Researcher: The target is a DUF2653 family protein from Aneurinibacillus, or possibly one domain of it.

Its sequence: MKLYFSEQDIIDSCCVFAARQHGCHPEDMEVDLQFHPDQGVHANVRSRLEHAWFHEQDLVDSIAFYLVEYHCFISEHLKVDLTFSEPNGIGAEIIVA

The starting design, a 68-residue minibinder: RRLRLRLQIARDMKQFAEEQRGRRFETEEDFRAAFERYIRRTNPGGLSEEQRALYPRYFSWLWEARLN

This is the structural model for those sequences.
């Protein structure tokens, strides 16, 4: 079974995951997703005092964390693949086994 | 800032799932019927535009998660 994440879903996931790591609120985070043909999908993640780059594994971890914490999934059953297409931009496919 | 609203909607769905703990649903239709009863009880005045947009999607995810 597959789920599909939009860019906004990925941004929300990053906000939630980063906020958990820093002990702040998800709404305090700003996230900008970027796609680079040679490097894949990255995210610039910022708050008032913190700044970090999320690489592919960080994004995968963010999506899994969000699905486990807010949507009742089990992390061991999730396989997350980041995607990029010209019409849809940055997204993700999640296989649930 | 709609993130807070989206997370609250997800949390409400999770609350629904917790109320169903111990119940078995053989079909998605039975699970949806239970969800619709929950929605009518918790939203007697109707759903907001954001709830109408998100509940169907989050419901389908919740159904998939319960199969695990």
């Amino acid at each position: 079974m597959k789920l599909y994440f939009s860019e906004q879903d990925i941004i929300d996931s990053c906000c939630v995951f980063a906020a958990r790591q820093h002990g702040c609120h998800p709404e305090d985070m700003e996230v900008d997703l970027q796609f680079h043909p040679d490097q894949g999908v990255h995210a610039n993640v910022r708050s008032r005092l913190e700044h970090a780059w999320f690489h592919e594994q960080d994004l995968v971890d963010s999506i899994a964390f969000y699905l486990v914490e807010y949507h009742c999934f089990i992390s061991e059953h999730l396989k997350v693949d980041l995607t990029f297409s010209e019409p849809n931009g940055i997204g993700a496919e999640i296989i649930v086994a | 800032r709609r993130l807070r609203l989206r997370l609250q909607i997800a949390r409400d769905m999770k609350q629904f799932a917790e109320e169903q703990r111990g119940r078995r649903f053989e079909t998605e239709e039975d699970f949806r019927a239970a969800f619709e009863r929950y929605i009518r009880r918790t939203n007697p005045g109707g759903l907001s535009e954001e709830q109408r947009a998100l509940y169907p999607r989050y419901f389908s995810w919740l159904w998939e998660a319960r199969l695990n």

What is the site like?

Modeller: Every structure and outcome here is a computational prediction, with no assay behind it. The binder's first helix lies against target residues including D12, V16, P26 and Y70. Its third helix meets the target's N-terminal strand, D9, and the stretch from H71 to F73. Each trial edits the baseline, meaning the best binder so far, and is compared with it.

Researcher: Binder Y58, in the third helix, rests against target H71. Would Y58Q likely compromise the binder's hold?

Modeller: Yes, the predicted hold is far weaker. Glutamine hydrogen-bonds to target H71, but binder R57 and W61 lose contacts with the target's strand. A polar bond apparently cannot replace the ring's packing.

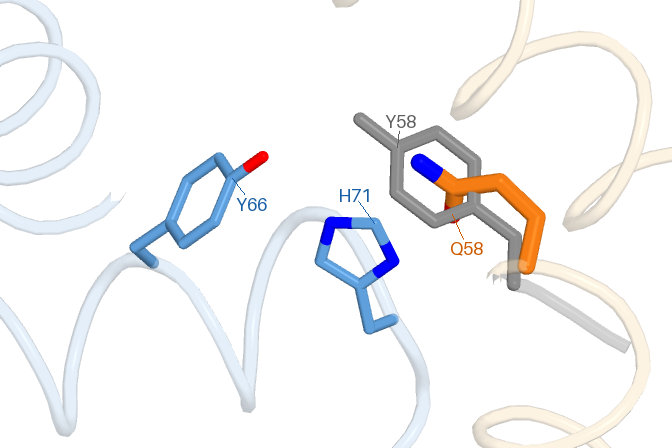
Y58Q is shown near target Y66 and H71, with the old side chain gray, the new one orange and target residues blue. Here and below, any dashes link polar atoms that lie close in one sampled model; the text goes by what most predictions agree on, which may be fewer bonds.

Researcher: Binder L62, a turn along, touches target C72. Does L62A leave affinity intact?

Modeller: Yes, predicted affinity is about the same. Alanine makes no lasting target contact, so the leucine's contribution seems dispensable. The edit is not kept.

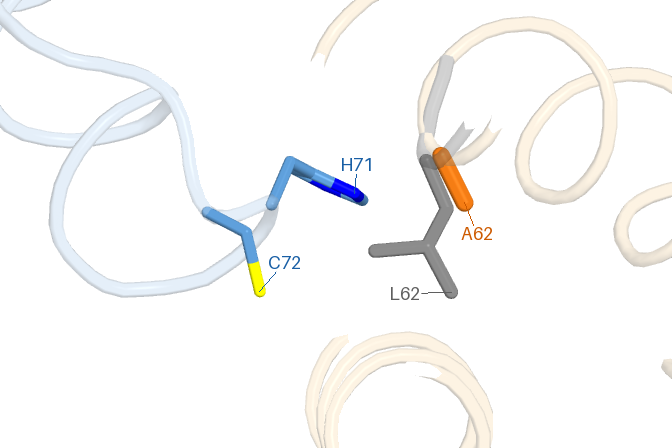
L62A is shown beside target H71 and C72.

Researcher: Binder L7, in the first helix, nestles against target V16, P26 and Y70. Sort L7M: stronger binder, weaker binder or no change?

Modeller: A much weaker binder, as modelled. Methionine touches the same residues, so the contacts don't explain it. Leucine's branched shape may fit this hydrophobic patch better.

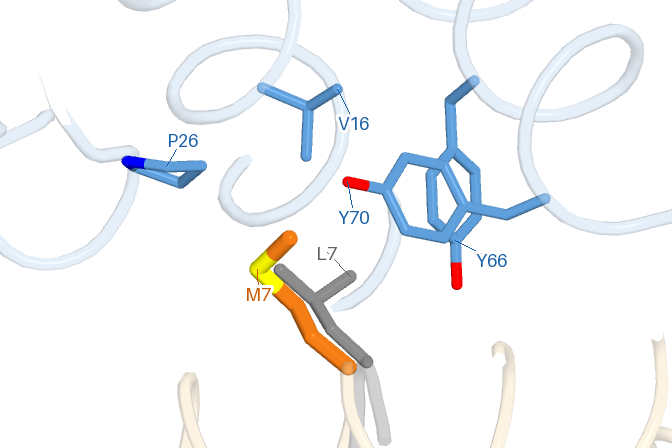
L7M is shown among target V16, P26, Y66 and Y70.

Researcher: Binder A65, in the third helix, sits against target C72 and F73. Would A65G loosen the hold?

Modeller: Yes, a large loss is predicted. Glycine only grazes those residues. Removing the methyl group probably costs both packing and helix stability.

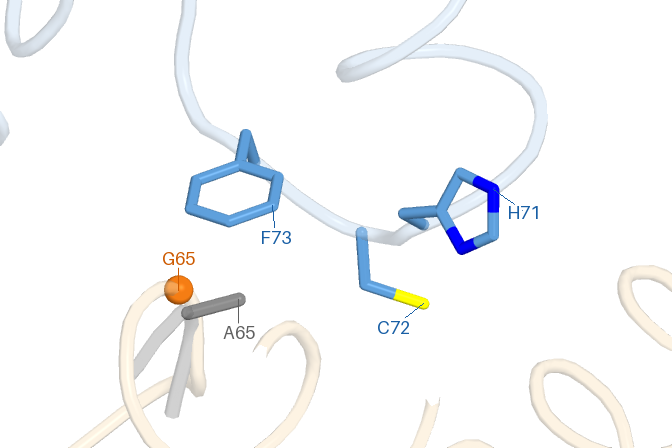
A65G is shown with target H71, C72 and F73.

Researcher: Binder R57, also in that helix, hydrogen-bonds to the backbone of target Y4 and forms a salt bridge with target D9. Does affinity survive R57F?

Modeller: No, predicted affinity drops sharply. The binder has no reliable placement on the target, so contacts cannot tell us why.

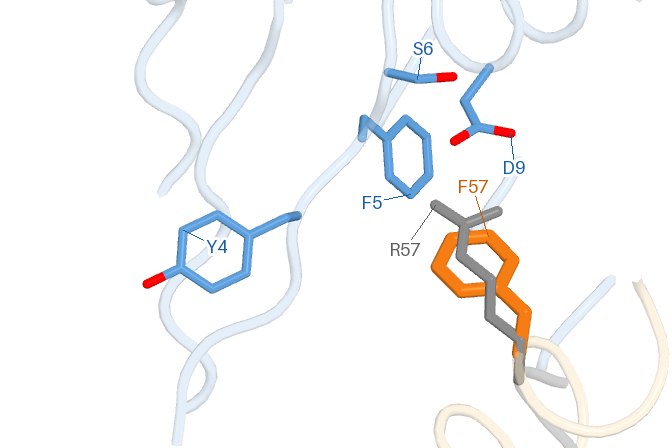
R57F is shown near target Y4, F5, S6 and D9.

Researcher: Back to binder Y58 and its contact with target H71. Is Y58R stronger, weaker or unchanged?

Modeller: Far weaker, by prediction. Arginine pairs with target D9, while binder W61 gains contact with that aspartate and loses target L3. Even a salt bridge seems a poor exchange for the ring.

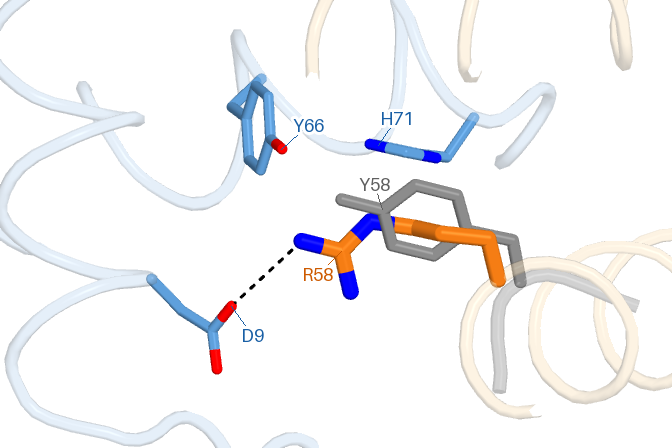
Y58R is shown with target D9, Y66 and H71.

Researcher: Would Y58F, removing the hydroxyl from that same ring against target H71, compromise the hold?

Modeller: Unlikely; the modelled hold stays about the same, and the baseline keeps tyrosine. Phenylalanine still lies against target H71. Together, the edits here suggest that the aromatic ring matters and the hydroxyl is optional.

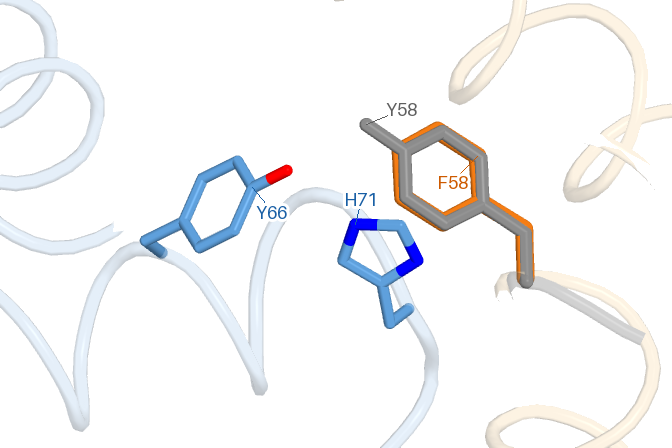
Y58F is shown beside target Y66 and H71.

Researcher: Binder R6, in the first helix, touches target Q8 and forms a salt bridge with target D12. Does R6N preserve affinity?

Modeller: No, computed affinity falls steeply. Asparagine scarcely reaches target D12, and a new hydrogen bond from binder R1 to the backbone of target M29 doesn't compensate. Length and positive charge probably both help here.

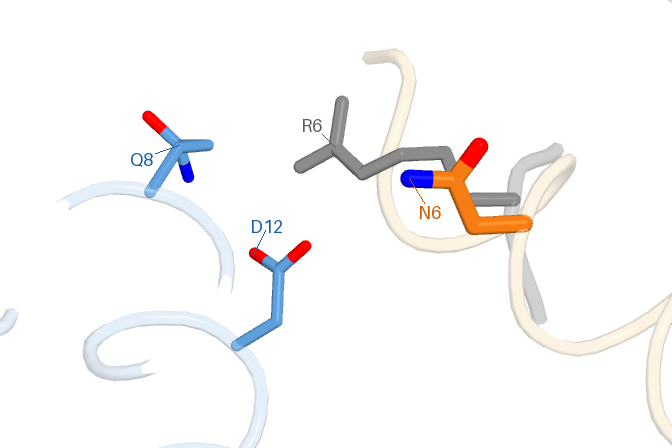
R6N is shown near target Q8 and D12.

Researcher: Binder E64, in the third helix, lies against target M1 and F73. Where does E64R belong: stronger, weaker or no change?

Modeller: No real change is predicted, so glutamate stays. Arginine keeps those contacts, adds target L3 and hydrogen-bonds to the backbone of target K2, while binder W61 loses target L67. Either charge may be an imperfect match for this largely nonpolar patch.

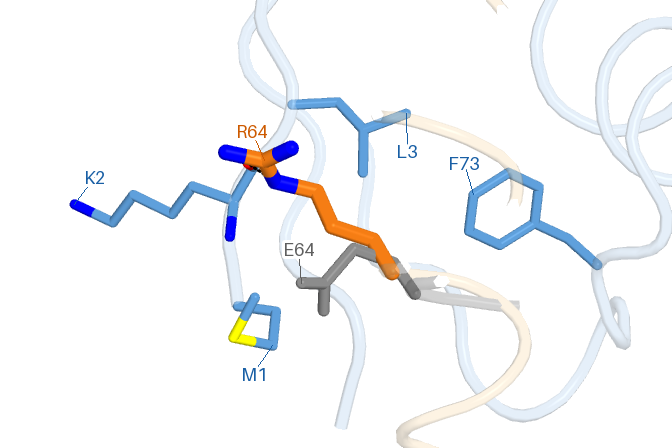
E64R is shown among target M1, K2, L3 and F73.

Researcher: Binder W61, a turn earlier, contacts target L3, F5, L67, H71 and F73. Would W61D weaken the hold?

Modeller: Yes, severely, according to the prediction, and no dependable bound arrangement emerges. A small, charged aspartate presumably cannot fill the hydrophobic space that tryptophan occupies.

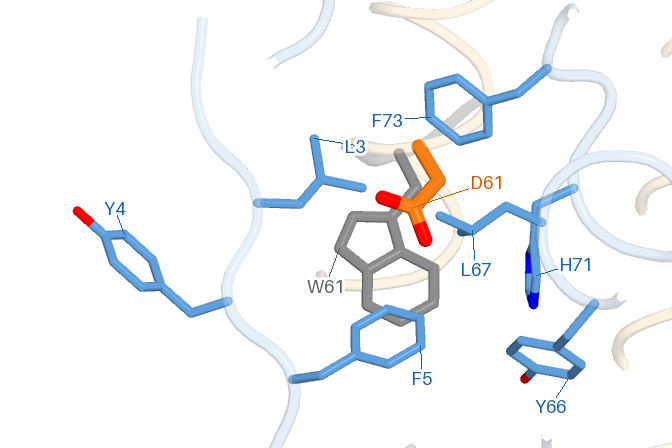
W61D is laid onto the baseline's pose, among target residues including L3, F5, L67, H71 and F73.

Researcher: Binder A10, in the first helix, touches target Y70. Is affinity intact after A10F?

Modeller: Yes, expected affinity is much the same, and alanine stays. The ring reaches target Y66 and H71 as well as Y70, but binder E64 loses target F73. The gains and loss may cancel.

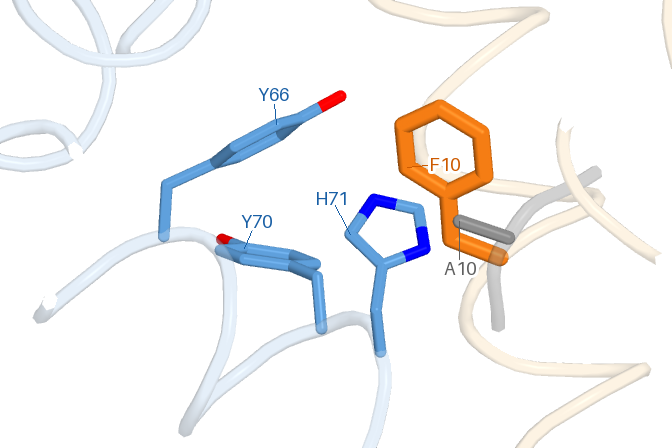
A10F is shown with target Y66, Y70 and H71.

Researcher: Returning to binder A65, against target C72 and F73, how would you sort A65V: stronger, weaker or unchanged?

Modeller: Essentially unchanged in the prediction, so it isn't adopted. Valine keeps both contacts, and binder Y58 gains a hydrogen bond to target Y66, but binder L62 and E64 lose target C72 and F73, respectively. A methyl group appears to be enough here.

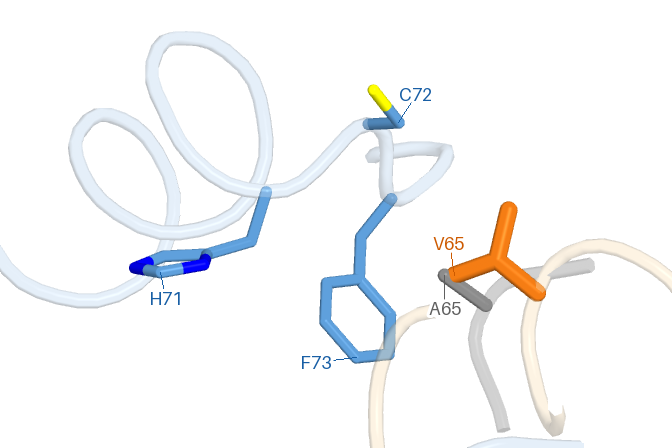
A65V is shown beside target H71, C72 and F73.

Researcher: At binder A10 again, next to target Y70, would A10Y compromise the hold?

Modeller: Yes, the computed hold weakens greatly. Tyrosine touches only target Y70. Despite gains elsewhere, binder L7 loses target V16, and binder K14 loses its bond to the backbone of target E69. Since phenylalanine is tolerated, the added hydroxyl may be what unsettles the first helix.

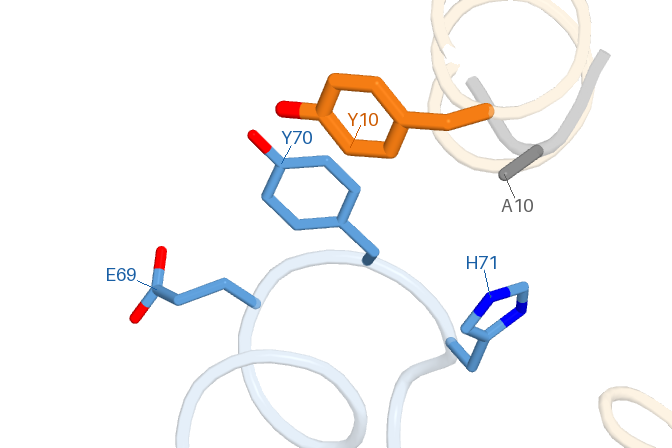
A10Y is shown near target E69, Y70 and H71.

Researcher: Binder A17, further along that helix, just brushes target C72. Does A17I leave affinity intact?

Modeller: No, predicted affinity drops a long way. Isoleucine also only brushes target C72, so the contacts offer no explanation. Its bulk might disturb the binder's own packing.

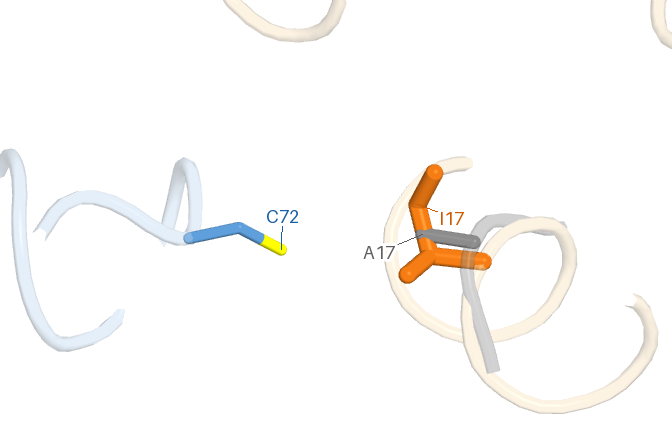
A17I is shown beside target C72.

Researcher: Binder R57 has those bonds to target D9 and the Y4 backbone. Does R57L give a stronger binder, a weaker one or no change?

Modeller: Little or no predicted change, and arginine stays. Leucine has no persistent target contact, so those bonds appear dispensable. The loss with R57F may therefore come from accommodating a rigid aromatic ring.

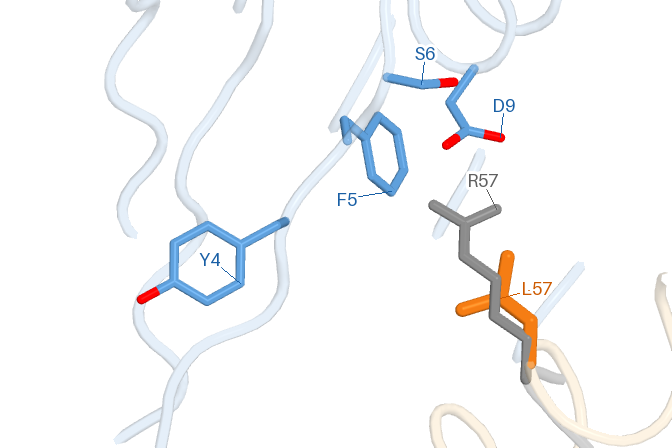
R57L is shown with target Y4, F5, S6 and D9.

Researcher: Would L7E, where the binder's leucine meets target V16, P26 and Y70, loosen the hold?

Modeller: Yes, the modelled hold is weaker. Glutamate gives up that packing and sits near target E27, where like charges probably repel. Binder R2 picks up target Q8 and D12, while binder R6 loses target Q8.

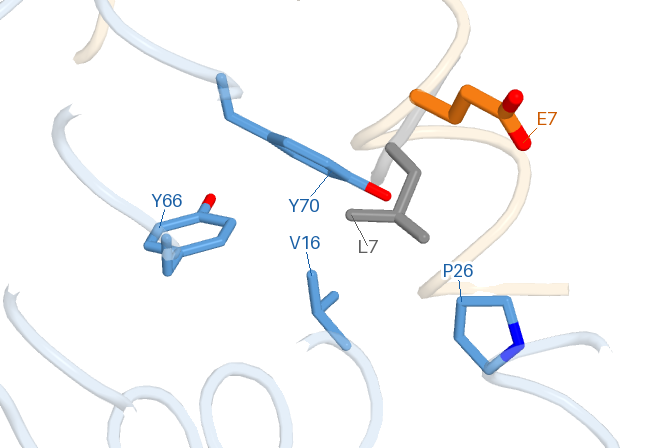
L7E is shown among target V16, P26, Y66 and Y70.

Researcher: Binder N68, in the C-terminal loop, only skims target H77, V96 and A97. Does N68Q leave affinity where it is?

Modeller: No, predicted affinity actually increases. Glutamine hydrogen-bonds to the backbones of target C72 and I74 and rests against target F73, I74 and H77, although binder W61 loses target L67. The extra methylene probably brings the amide within reach of the target's loop. N68Q joins the baseline.

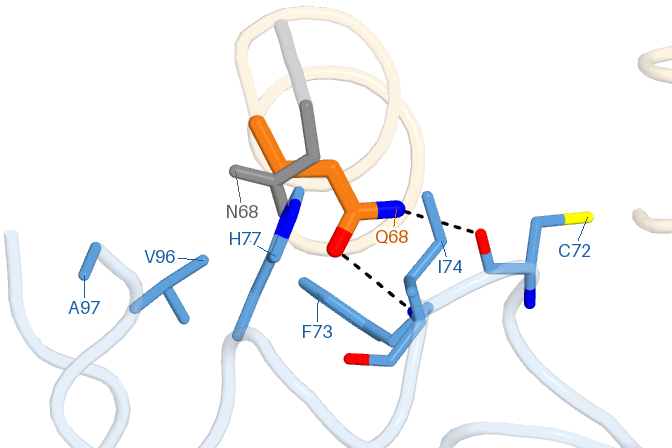
N68Q is shown with target C72, F73, I74, H77, V96 and A97.

Researcher: In that baseline, binder E64 still touches target M1 and F73. Sort E64I: stronger, weaker or no change?

Modeller: A stronger binder, as predicted. Isoleucine keeps those contacts and adds target L3 and V96. Binder W61 also gains target D9, and binder L67 gains target M1. A branched hydrocarbon likely suits this nonpolar patch better than glutamate or arginine. E64I is carried forward.

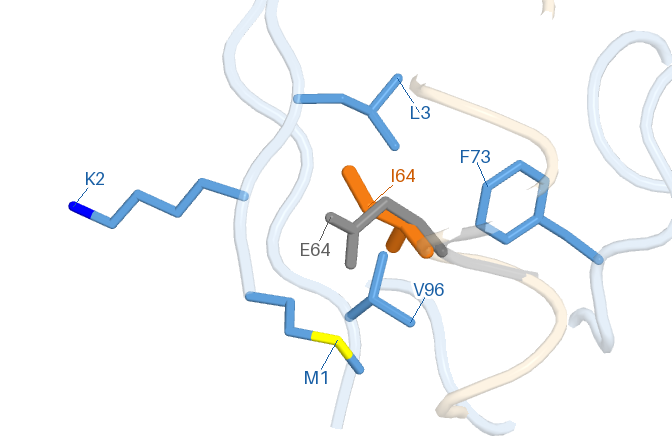
E64I is shown among target M1, K2, L3, F73 and V96.

Researcher: Which design is best overall?

Modeller: The one carrying N68Q and E64I. It is predicted to bind far better than the start, and its interface is modelled with confidence.

Its sequence: RRLRLRLQIARDMKQFAEEQRGRRFETEEDFRAAFERYIRRTNPGGLSEEQRALYPRYFSWLWIARLQ

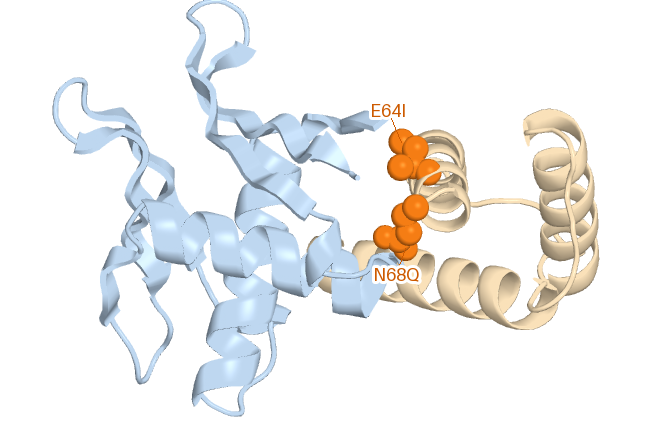
The whole final complex is shown with the target pale blue, the binder pale orange and the side chains changed by E64I and N68Q as orange spheres.

Researcher: What does this target want from a binder?

Modeller: On the binder's first helix, the predictions favor a long, positive side chain at 6 for target D12, and leucine at 7 for target V16, P26 and Y70. On the third, they favor an aromatic ring at 58 against target H71, tryptophan at 61 among target L3, F5 and F73, isoleucine at 64 for the patch around target M1 and V96, and alanine or valine at 65. At 68, they favor glutamine, whose amide reaches the target's loop backbone.

Binder positions 57 and 62 seem able to give up their contacts, and extra contacts alone do not promise a gain. The predictions argue against glutamine or arginine at 58, aspartate at 61, asparagine at 6, methionine or glutamate at 7, and glycine at 65. Added bulk also needs care: they disfavor tyrosine at 10, isoleucine at 17 and phenylalanine at 57.